# Reading a nanobody interface on a hydrogenase maturation protease

The target is a hydrogenase maturation protease from the Terrabacteria group. The site combines an exposed strand edge with neighboring helices and loops, mixing hydrophobic patches and acidic side chains. The binder is a nanobody that meets it mainly through CDR3, its third antigen-binding loop.

Target sequence: MPKTLILGVGNYLLSDDGLSVHVLERLLAAHNFPEEIEVVDGGTCGLDLLQFLEGITNLVIVDAVNAGKEPGTIIRLSGDQVPAYLSMKISPHDIGLPDLLATAKLRDLYPPNVIVLGIQPESLAVSVDLSPSVAAQVDTLVEMLVEETLALAV

Starting nanobody: QVQLVESGGGLVQAGDSLRLSCAASGRLSSQPILAWFRQAPGKEREFVAAIDDANGQLYYADSVRGRFTISKDNAKNTVNLRMNSLKSEDTAIYYCAAFNNFIRLGRGEHDPLYYWGQGTQVTVSS

Computed backbone of the complex, before any changes:
């Protein structure tokens, strides 16, 4: 049975960088997943998250994604888009994910299927609240996350 | 179930110092973000200070920077807030919070994504 990991990353204290905590909270309040699907709040733990990648076929990452779009834009990256996007990031607020995925490749732990689902941030100020533009899109992102995850677990 | 318990609040004069402490009644996740928030009467809860245990990063609200110091005591497993040069506008209920990392979710019982304490009152008179 292929194993799927939903991995939230980001800093809950930094407004839109905490997107994953808000998404995972809403996801688990509304949905139950079969045994093949694990959900992990990775937070700010960086390379310590490598342990969760062992044996994973499908990785679905929830993160704030700075893609130069309008704030609140939903962004989906898959396949070769993921390493291509991460190689171009300069933002210090995303320092954990590129290092994690690069190290996973070096350690032969990079899953065959990797999807990043995210939202273009408006604010990275210190706050446990999402900006209005990002908050307005959380329910849509949760629905996309459920659809993507269940489609991969077939 | 983990509970966060604040202590060290009280009534003080403007210019005085206080030290708040927060202890967890059980095991937190490894490397949480540990924070202090406060709420004055009739106002929304506001951020005061935090320490990210995963990377050591410190955060302070502009209104307290240079006056307050957050630290973690690993031996006692407490997070502390030393408050110097207190002002009347620092009067509030101070809440400890932990934002968990590294937690497995979605099956049976799991740790919550975050915890909040019950609060401790700090009153600064002029």
């Amino acid at each position: 049975m292929p194993k799927t990991l939903i991995l939230g990353v980001g800093n809950y204290l930094l407004s839109d960088d905490g997107l994953s905590v808000h998404v995972l909270e809403r996801l688990l309040a509304a949905h139950n997943f079969p045994e093949e699907i694990e959900v992990v709040d990775g937070g700010t733990c960086g390379l310590d998250l490598l342990q969760f990648l062992e044996g994973i076929t499908n990785l679905v990452i929830v993160d704030a994604v700075n893609a130069g779009k309008e704030p609140g834009t939903i962004i989906r990256l898959s396949g070769d888009q993921v390493p291509a996007y991460l190689s171009m990031k300069i933002s210090p607020h995303d320092i954990g994910l590129p290092d994690l995925l690069a190290t996973a490749k070096l350690r032969d732990l990079y899953p065959p299927n990797v999807i990043v689902l995210g939202i273009q941030p408006e604010s990275l100020a210190v706050s446990v609240d999402l900006s209005p533009s990002v908050a307005a899109q959380v329910d849509t992102l949760v629905e996309m996350l459920v659809e993507e995850t269940l489609a991969l677990a077939v | 179930q983990v509970q966060l318990v604040e202590s060290g609040g009280g009534l003080v004069q403007a210019g005085d110092s206080l030290r708040l402490s927060c202890a967890a009644s059980g095991r937190l996740s490894s490397q949480p973000i540990l924070a202090w928030f406060r709420q004055a009467p009739g106002k929304e809860r506001e951020f005061v200070a935090a320490i990210d245990d995963a990377n050591g990063q410190l955060y302070y609200a502009d209104s307290v920077r240079g006056r307050f110091t957050i630290s973690k005591d690993n031996a006692k497993n407490t997070v502390n807030l030393r408050m110097n040069s207190l002002k009347s506008e620092d009067t509030a209920i101070y809440y400890c919070a932990a934002f968990n990392n590294f937690i497995r979710l979605g099956r049976g019982e799991h740790d919550p994504l975050y915890y909040w304490g019950q609060g401790t009152q700090v009153t600064v008179s002029s």

All structures and binding outcomes here are computed, and none has been tested by experiment. Residues are numbered sequentially along each chain, not by an antibody scheme. Each design modifies the best one so far, the working design, and is compared with it.

## 1. Phe102Gly

In CDR3, Phe102 rests against target Cys45, Asp48, Leu49, Gln51 and Phe52, and its backbone hydrogen-bonds to that of target Asp41. With glycine, the nanobody is predicted to bind better, and this becomes the working design.

The side-chain contacts vanish, but the backbone bond survives and binder Leu105 now reaches target Asp41. The contacts alone hardly explain the gain; glycine's flexibility may let the loop settle more comfortably along the strand.

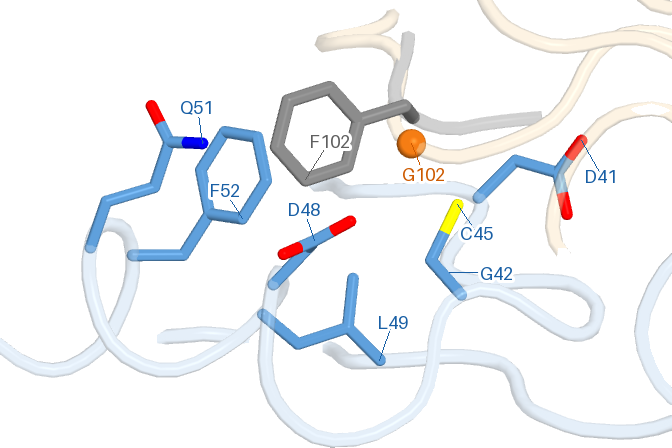
Phe102Gly, with the old side chain gray, the new residue orange, and target Asp41, Gly42, Cys45, Asp48, Leu49, Gln51 and Phe52 blue. Only one of the repeated predictions is pictured each time, with dashes for its possible hydrogen bonds; the text counts only contacts that most of the models share.

## 2. Tyr114Asp

Tyr114, late in CDR3, lies against target Tyr12 and Glu25 and hydrogen-bonds to the latter. Aspartate is predicted to diminish binding, so tyrosine stays.

Asp114 holds no steady contact, and binder Phe99 and Leu113 lose target Val128 and Val21, respectively. A short carboxylate probably cannot replace the ring and may be repelled by target Glu25.

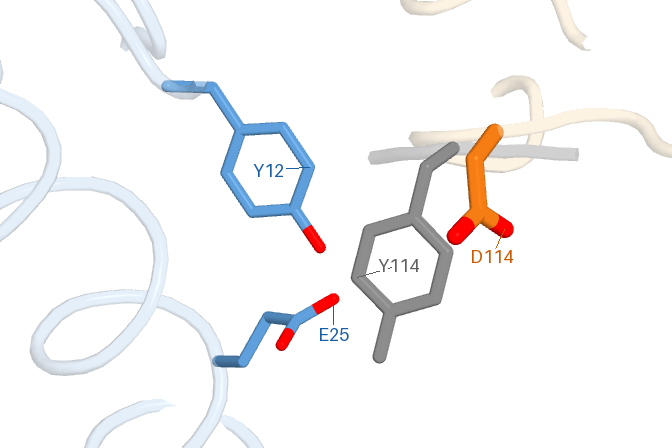
Tyr114Asp beside target Tyr12 and Glu25.

## 3. Phe99Met

Phe99 of CDR3 sits among target Tyr12, Leu13 and Val128. Predicted affinity decreases sharply with methionine, and the edit is dropped.

Met99 keeps only target Tyr12, and binder Leu113 loses target Val21. Hydrophobicity alone seems insufficient: a flexible chain may not span this patch as a flat ring does.

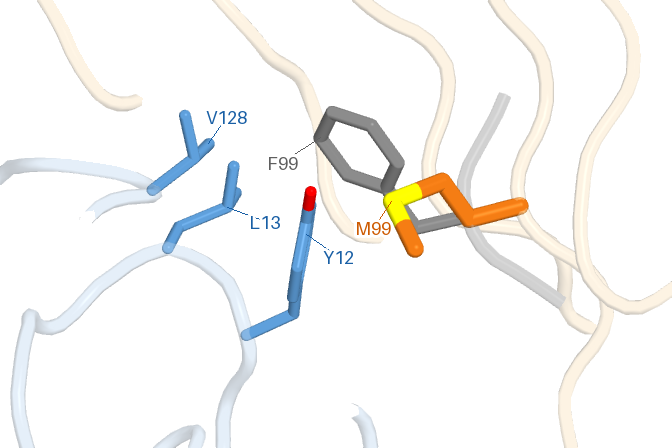
Phe99Met with target Tyr12, Leu13 and Val128.

## 4. Asp52Glu and Tyr114Leu

Asp52 in CDR2 hydrogen-bonds to target Thr44, while binder Tyr114 bridges target Tyr12 and Glu25. This design is predicted to bind much more weakly and is set aside.

The longer Glu52 bonds to target Asn11 instead, and binder Asn101 also loses its bonds to target Thr44. Leu114 touches only target Tyr12. Either edit could be costly, and their effects cannot be separated here.

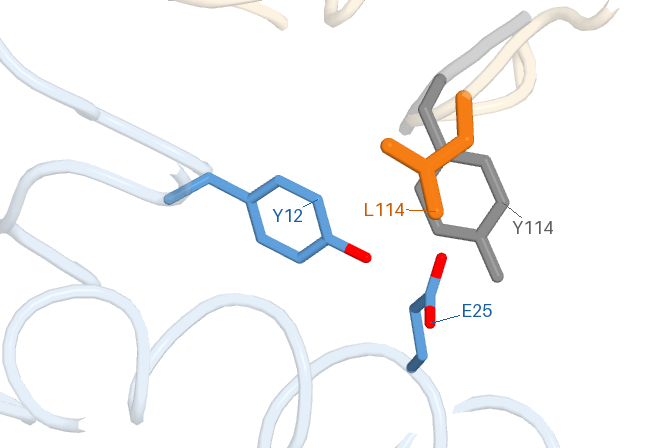
Tyr114Leu near target Tyr12 and Glu25.

## 5. Tyr114Ile

Isoleucine replaces the CDR3 tyrosine that contacts target Tyr12 and Glu25. The edit is computed to be unfavorable and is not kept.

Ile114 retains target Tyr12 but loses Glu25, with no changes elsewhere. This suggests that tyrosine's reach and hydroxyl supply something a purely hydrophobic side chain cannot.

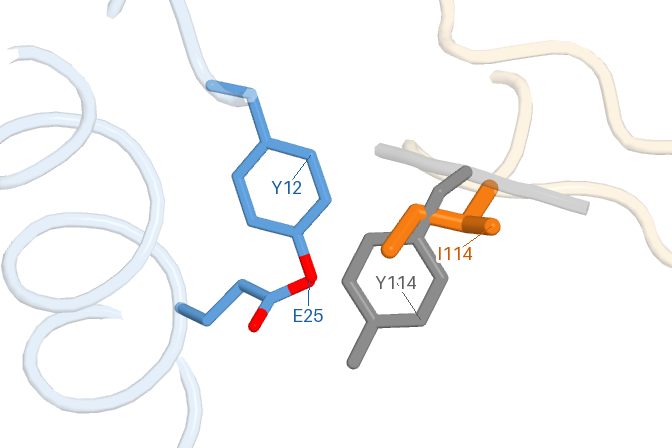
Tyr114Ile alongside target Tyr12 and Glu25.

## 6. Arg104Tyr

Arg104 in CDR3 forms a salt bridge with target Glu38 and leans on target Phe52. With tyrosine, predicted affinity is essentially unchanged, and the working design keeps arginine.

Tyr104 lies across target Glu38, Val40 and Phe52. Broader packing plausibly makes up for the missing salt bridge.

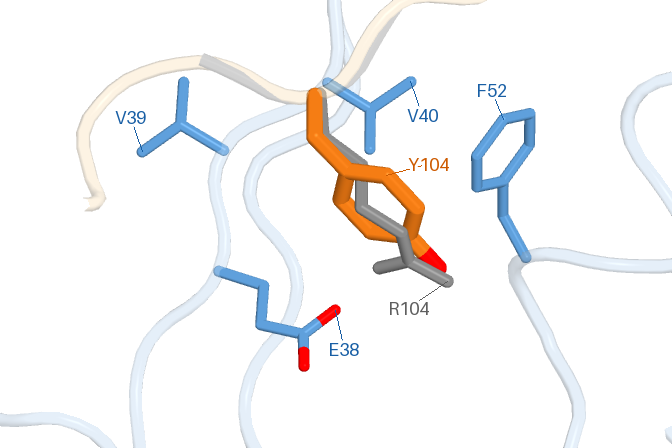
Arg104Tyr with target Glu38, Val39, Val40 and Phe52.

## 7. Phe99Pro and Arg104Val

Both edits fall in CDR3, where Phe99 touches target Tyr12, Leu13 and Val128, and Arg104 meets target Glu38 and Phe52. Together they are predicted to diminish binding greatly, and neither is retained.

Pro99 reaches only target Tyr12. Val104 keeps arginine's neighbors without the salt bridge, and binder Asp52 and Asn101 lose their bonds to target Thr44. Proline may distort the loop, although its effect is not isolated.

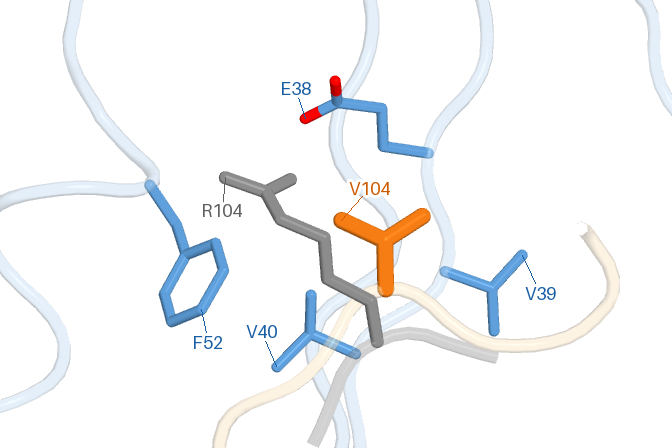
Arg104Val beside target Glu38, Val39, Val40 and Phe52.

## 8. Tyr59Phe and Tyr114Glu

Tyr59 in CDR2 hydrogen-bonds to target Asn11 and touches target Leu13; binder Tyr114 engages target Tyr12 and Glu25. The edited nanobody is predicted to bind worse, so the working design stands.

Phe59 shifts to target Leu14, Glu114 only grazes target Tyr12, and binder Phe47 loses target Leu13. An acid near target Glu25 is a plausible liability, as in design 2, but both edits may contribute.

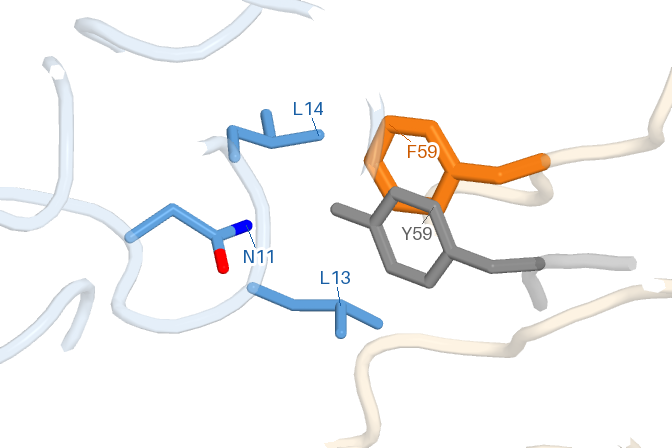
Tyr59Phe with target Asn11, Leu13 and Leu14.

## 9. Leu105Trp

Leu105 of CDR3 nestles among target Leu24, Leu28, Val39 and Asp41, and shares a backbone hydrogen bond with that valine. Tryptophan is computed to be strongly unfavorable, and leucine remains.

Trp105 touches target Leu28 and Val39 but loses the other neighbors and the backbone bond. The indole is probably too bulky to seat fully in this hollow.

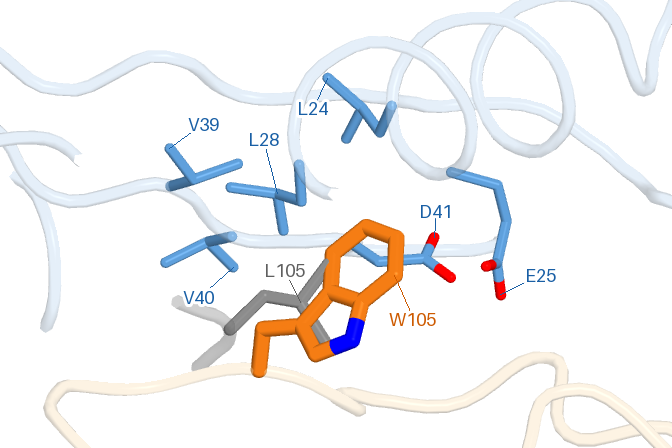
Leu105Trp among target Leu24, Glu25, Leu28, Val39, Val40 and Asp41.

## 10. Tyr59Phe

This edit removes only the hydroxyl from the CDR2 residue that bonds to target Asn11 and rests on target Leu13. The design is predicted to bind about as well, and the edit is not carried forward.

Phe59 keeps target Leu13 without the hydrogen bond, which therefore looks dispensable. That points to Tyr114Glu, alone or in combination, as the likelier problem in design 8.

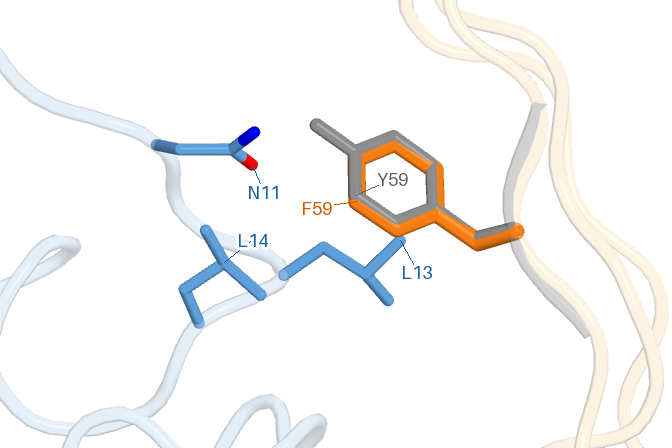
Tyr59Phe near target Asn11, Leu13 and Leu14.

## 11. Phe99Tyr

Here a hydroxyl is added to the CDR3 ring lying against target Tyr12, Leu13 and Val128. Predicted affinity decreases steeply, so phenylalanine stays.

Tyr99 keeps target Tyr12 but trades Leu13 and Val128 for Val21 and a hydrogen bond to Asp41. Binder Asn101 loses its bonds to target Thr44, and binder Leu113 loses target Val21. Satisfying the hydroxyl apparently displaces the ring and disturbs its neighbors.

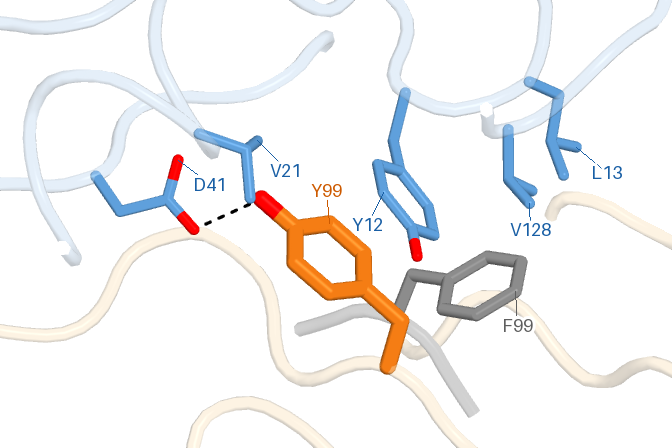
Phe99Tyr with target Tyr12, Leu13, Val21, Asp41 and Val128.

## 12. Ala50Ser

Ala50 in CDR2 makes only glancing contact with target Leu13. With serine, the nanobody is predicted to bind more weakly, and the edit is discarded.

Ser50 makes equally light contact, but binder Tyr59 loses both target Asn11 and Leu13. The cost may be indirect, with the polar hydroxyl unsettling the neighboring ring's packing.

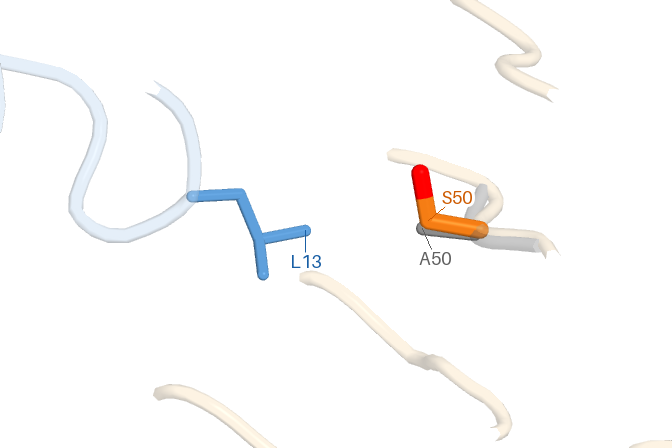
Ala50Ser beside target Leu13.

## 13. Asp52Asn and Leu105Phe

Asp52 of CDR2 bonds to target Thr44, and Leu105 of CDR3 fits among target Leu24, Leu28, Val39 and Asp41. This design is predicted to bind far worse and is not adopted.

Asn52 preserves its hydrogen bond. Phe105 keeps the backbone bond to target Val39 but, like tryptophan, loses target Leu24 and Asp41. Poor aromatic fit seems likely, though removing the charge at binder position 52 may also matter.

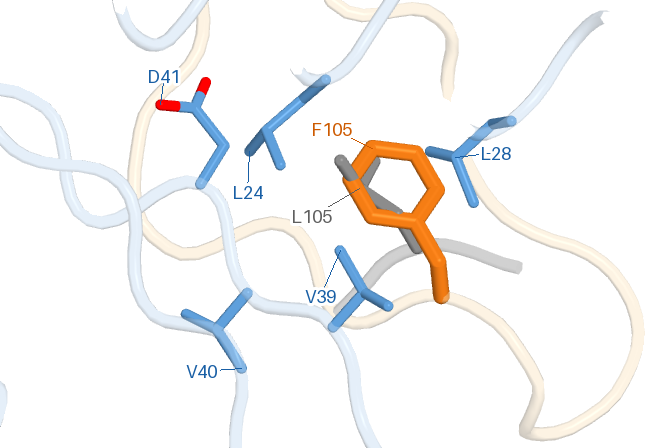
Leu105Phe among target Leu24, Leu28, Val39, Val40 and Asp41.

## 14. Gly106Asn and Pro112Gly

Within CDR3, Gly106 merely brushes target Leu28, and Pro112 has no lasting target contact. The pair is predicted to boost binding, and both edits join Phe102Gly in the working design.

Asn106 hydrogen-bonds to the backbone of target Ile37 and Val39 and lies against Glu38 and Val39. Gly112 still makes no steady contact. Extended bonding along the strand is an attractive explanation, but added flexibility at position 112 could also help.

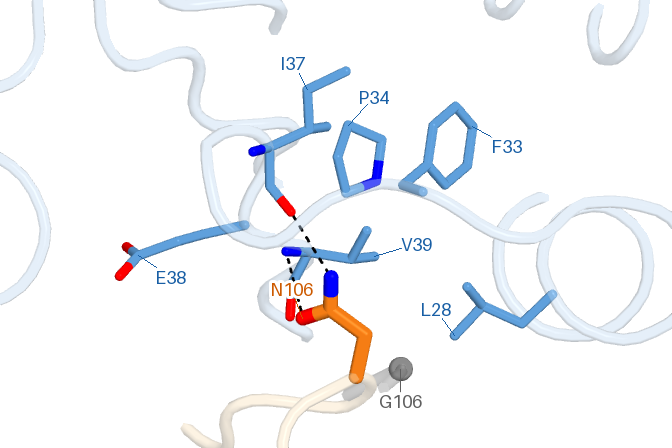
Gly106Asn with target Leu28, Phe33, Pro34, Ile37, Glu38 and Val39.

## 15. Asn100Lys and Leu113Glu

Also in CDR3, Asn100 lightly touches target Asp41, while Leu113 sits against target Val21, Glu25 and Asp41. The combination is computed to be highly unfavorable, leaving the working design unchanged.

Lys100 remains at the fringe of target Asp41, and Glu113 has no stable partner. New contacts elsewhere, including binder Gln31 with target Asp48, suggest a shifted pose. A carboxylate between target acids is probably repelled, although the lysine may share the blame.

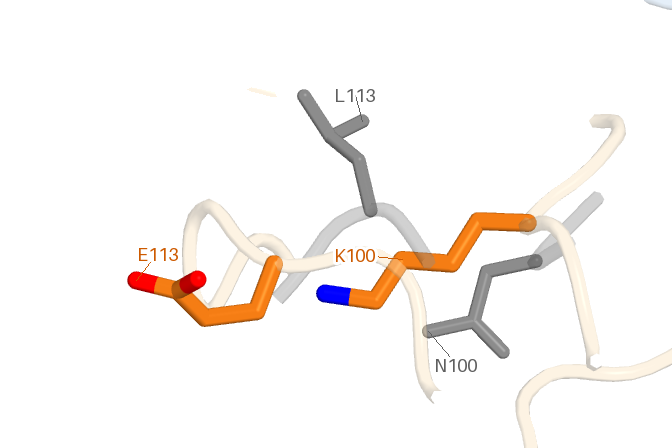
Leu113Glu and Asn100Lys, with the old binder laid onto the new pose and no target residue close enough to draw.

## 16. Asp52Thr and Arg104Lys

Asp52 of CDR2 bonds to target Thr44, and Arg104 of CDR3 engages target Glu38 and Phe52. Predicted affinity decreases greatly, and neither edit is kept.

Thr52 makes no steady contact, while Lys104 keeps the salt bridge but loses target Phe52. Binder Ala54, Tyr59 and Asn101 also lose interactions with target Cys45, Asn11 and Thr44, respectively. Disruption around CDR2 is a plausible cause, but neither edit is tested alone.

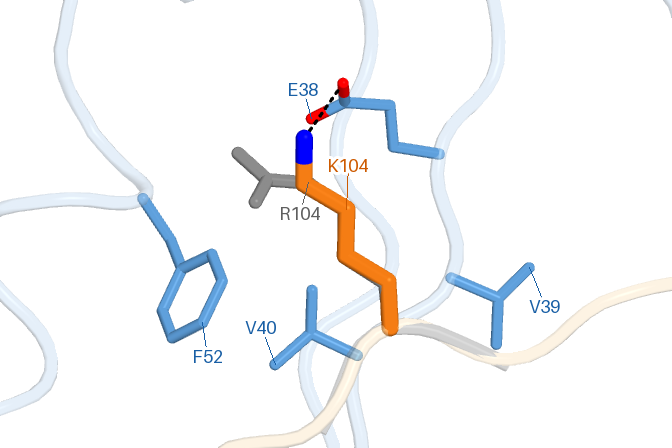
Arg104Lys near target Glu38, Val39, Val40 and Phe52.

## What the target wants

The best design overall is design 14, carrying Phe102Gly, Gly106Asn and Pro112Gly. It is predicted to bind much more tightly than the starting nanobody, and its interface is modelled with confidence.

Final nanobody: QVQLVESGGGLVQAGDSLRLSCAASGRLSSQPILAWFRQAPGKEREFVAAIDDANGQLYYADSVRGRFTISKDNAKNTVNLRMNSLKSEDTAIYYCAAFNNGIRLNRGEHDGLYYWGQGTQVTVSS

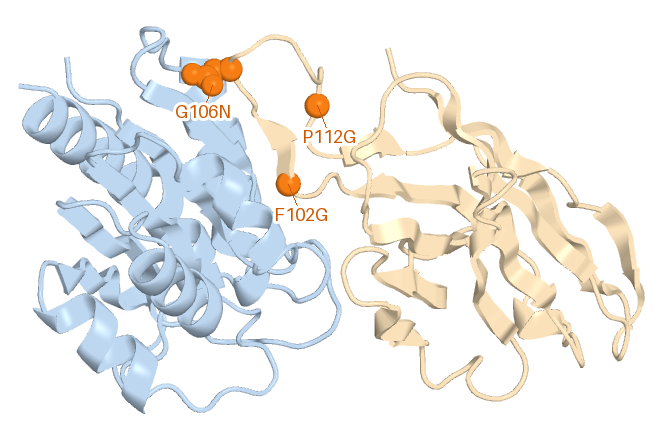
The final complex, with the target pale blue, the binder pale orange and the side chains that differ from the start as orange spheres.

The predictions favor a CDR3 that follows the target's strand from Ile37 to Asp41. Binder Gly102, Ile103 and Leu105 pair with its backbone, and Asn106 extends the hydrogen bonding. Glycine is preferred to phenylalanine at 102, while Asn106 and Gly112 are supported only as a pair.

Around that strand, the predictions favor closely fitted binder side chains: phenylalanine at 99 for target Tyr12 and Val128, leucine at 105 for the hollow by target Leu24, and tyrosine at 114 to reach target Glu25. Keeping binder Leu113, and the bonds from binder Asp52 and Asn101 to target Thr44, also looks prudent, though that evidence is less direct. Binder position 104 accepts arginine or tyrosine, and 59 accepts tyrosine or phenylalanine.

The computed outcomes argue against aromatic bulk at binder position 105, acids at 113 or 114, and added hydroxyls at 50 or 99. A new hydrogen bond appears to offer little if it costs the packing already in place.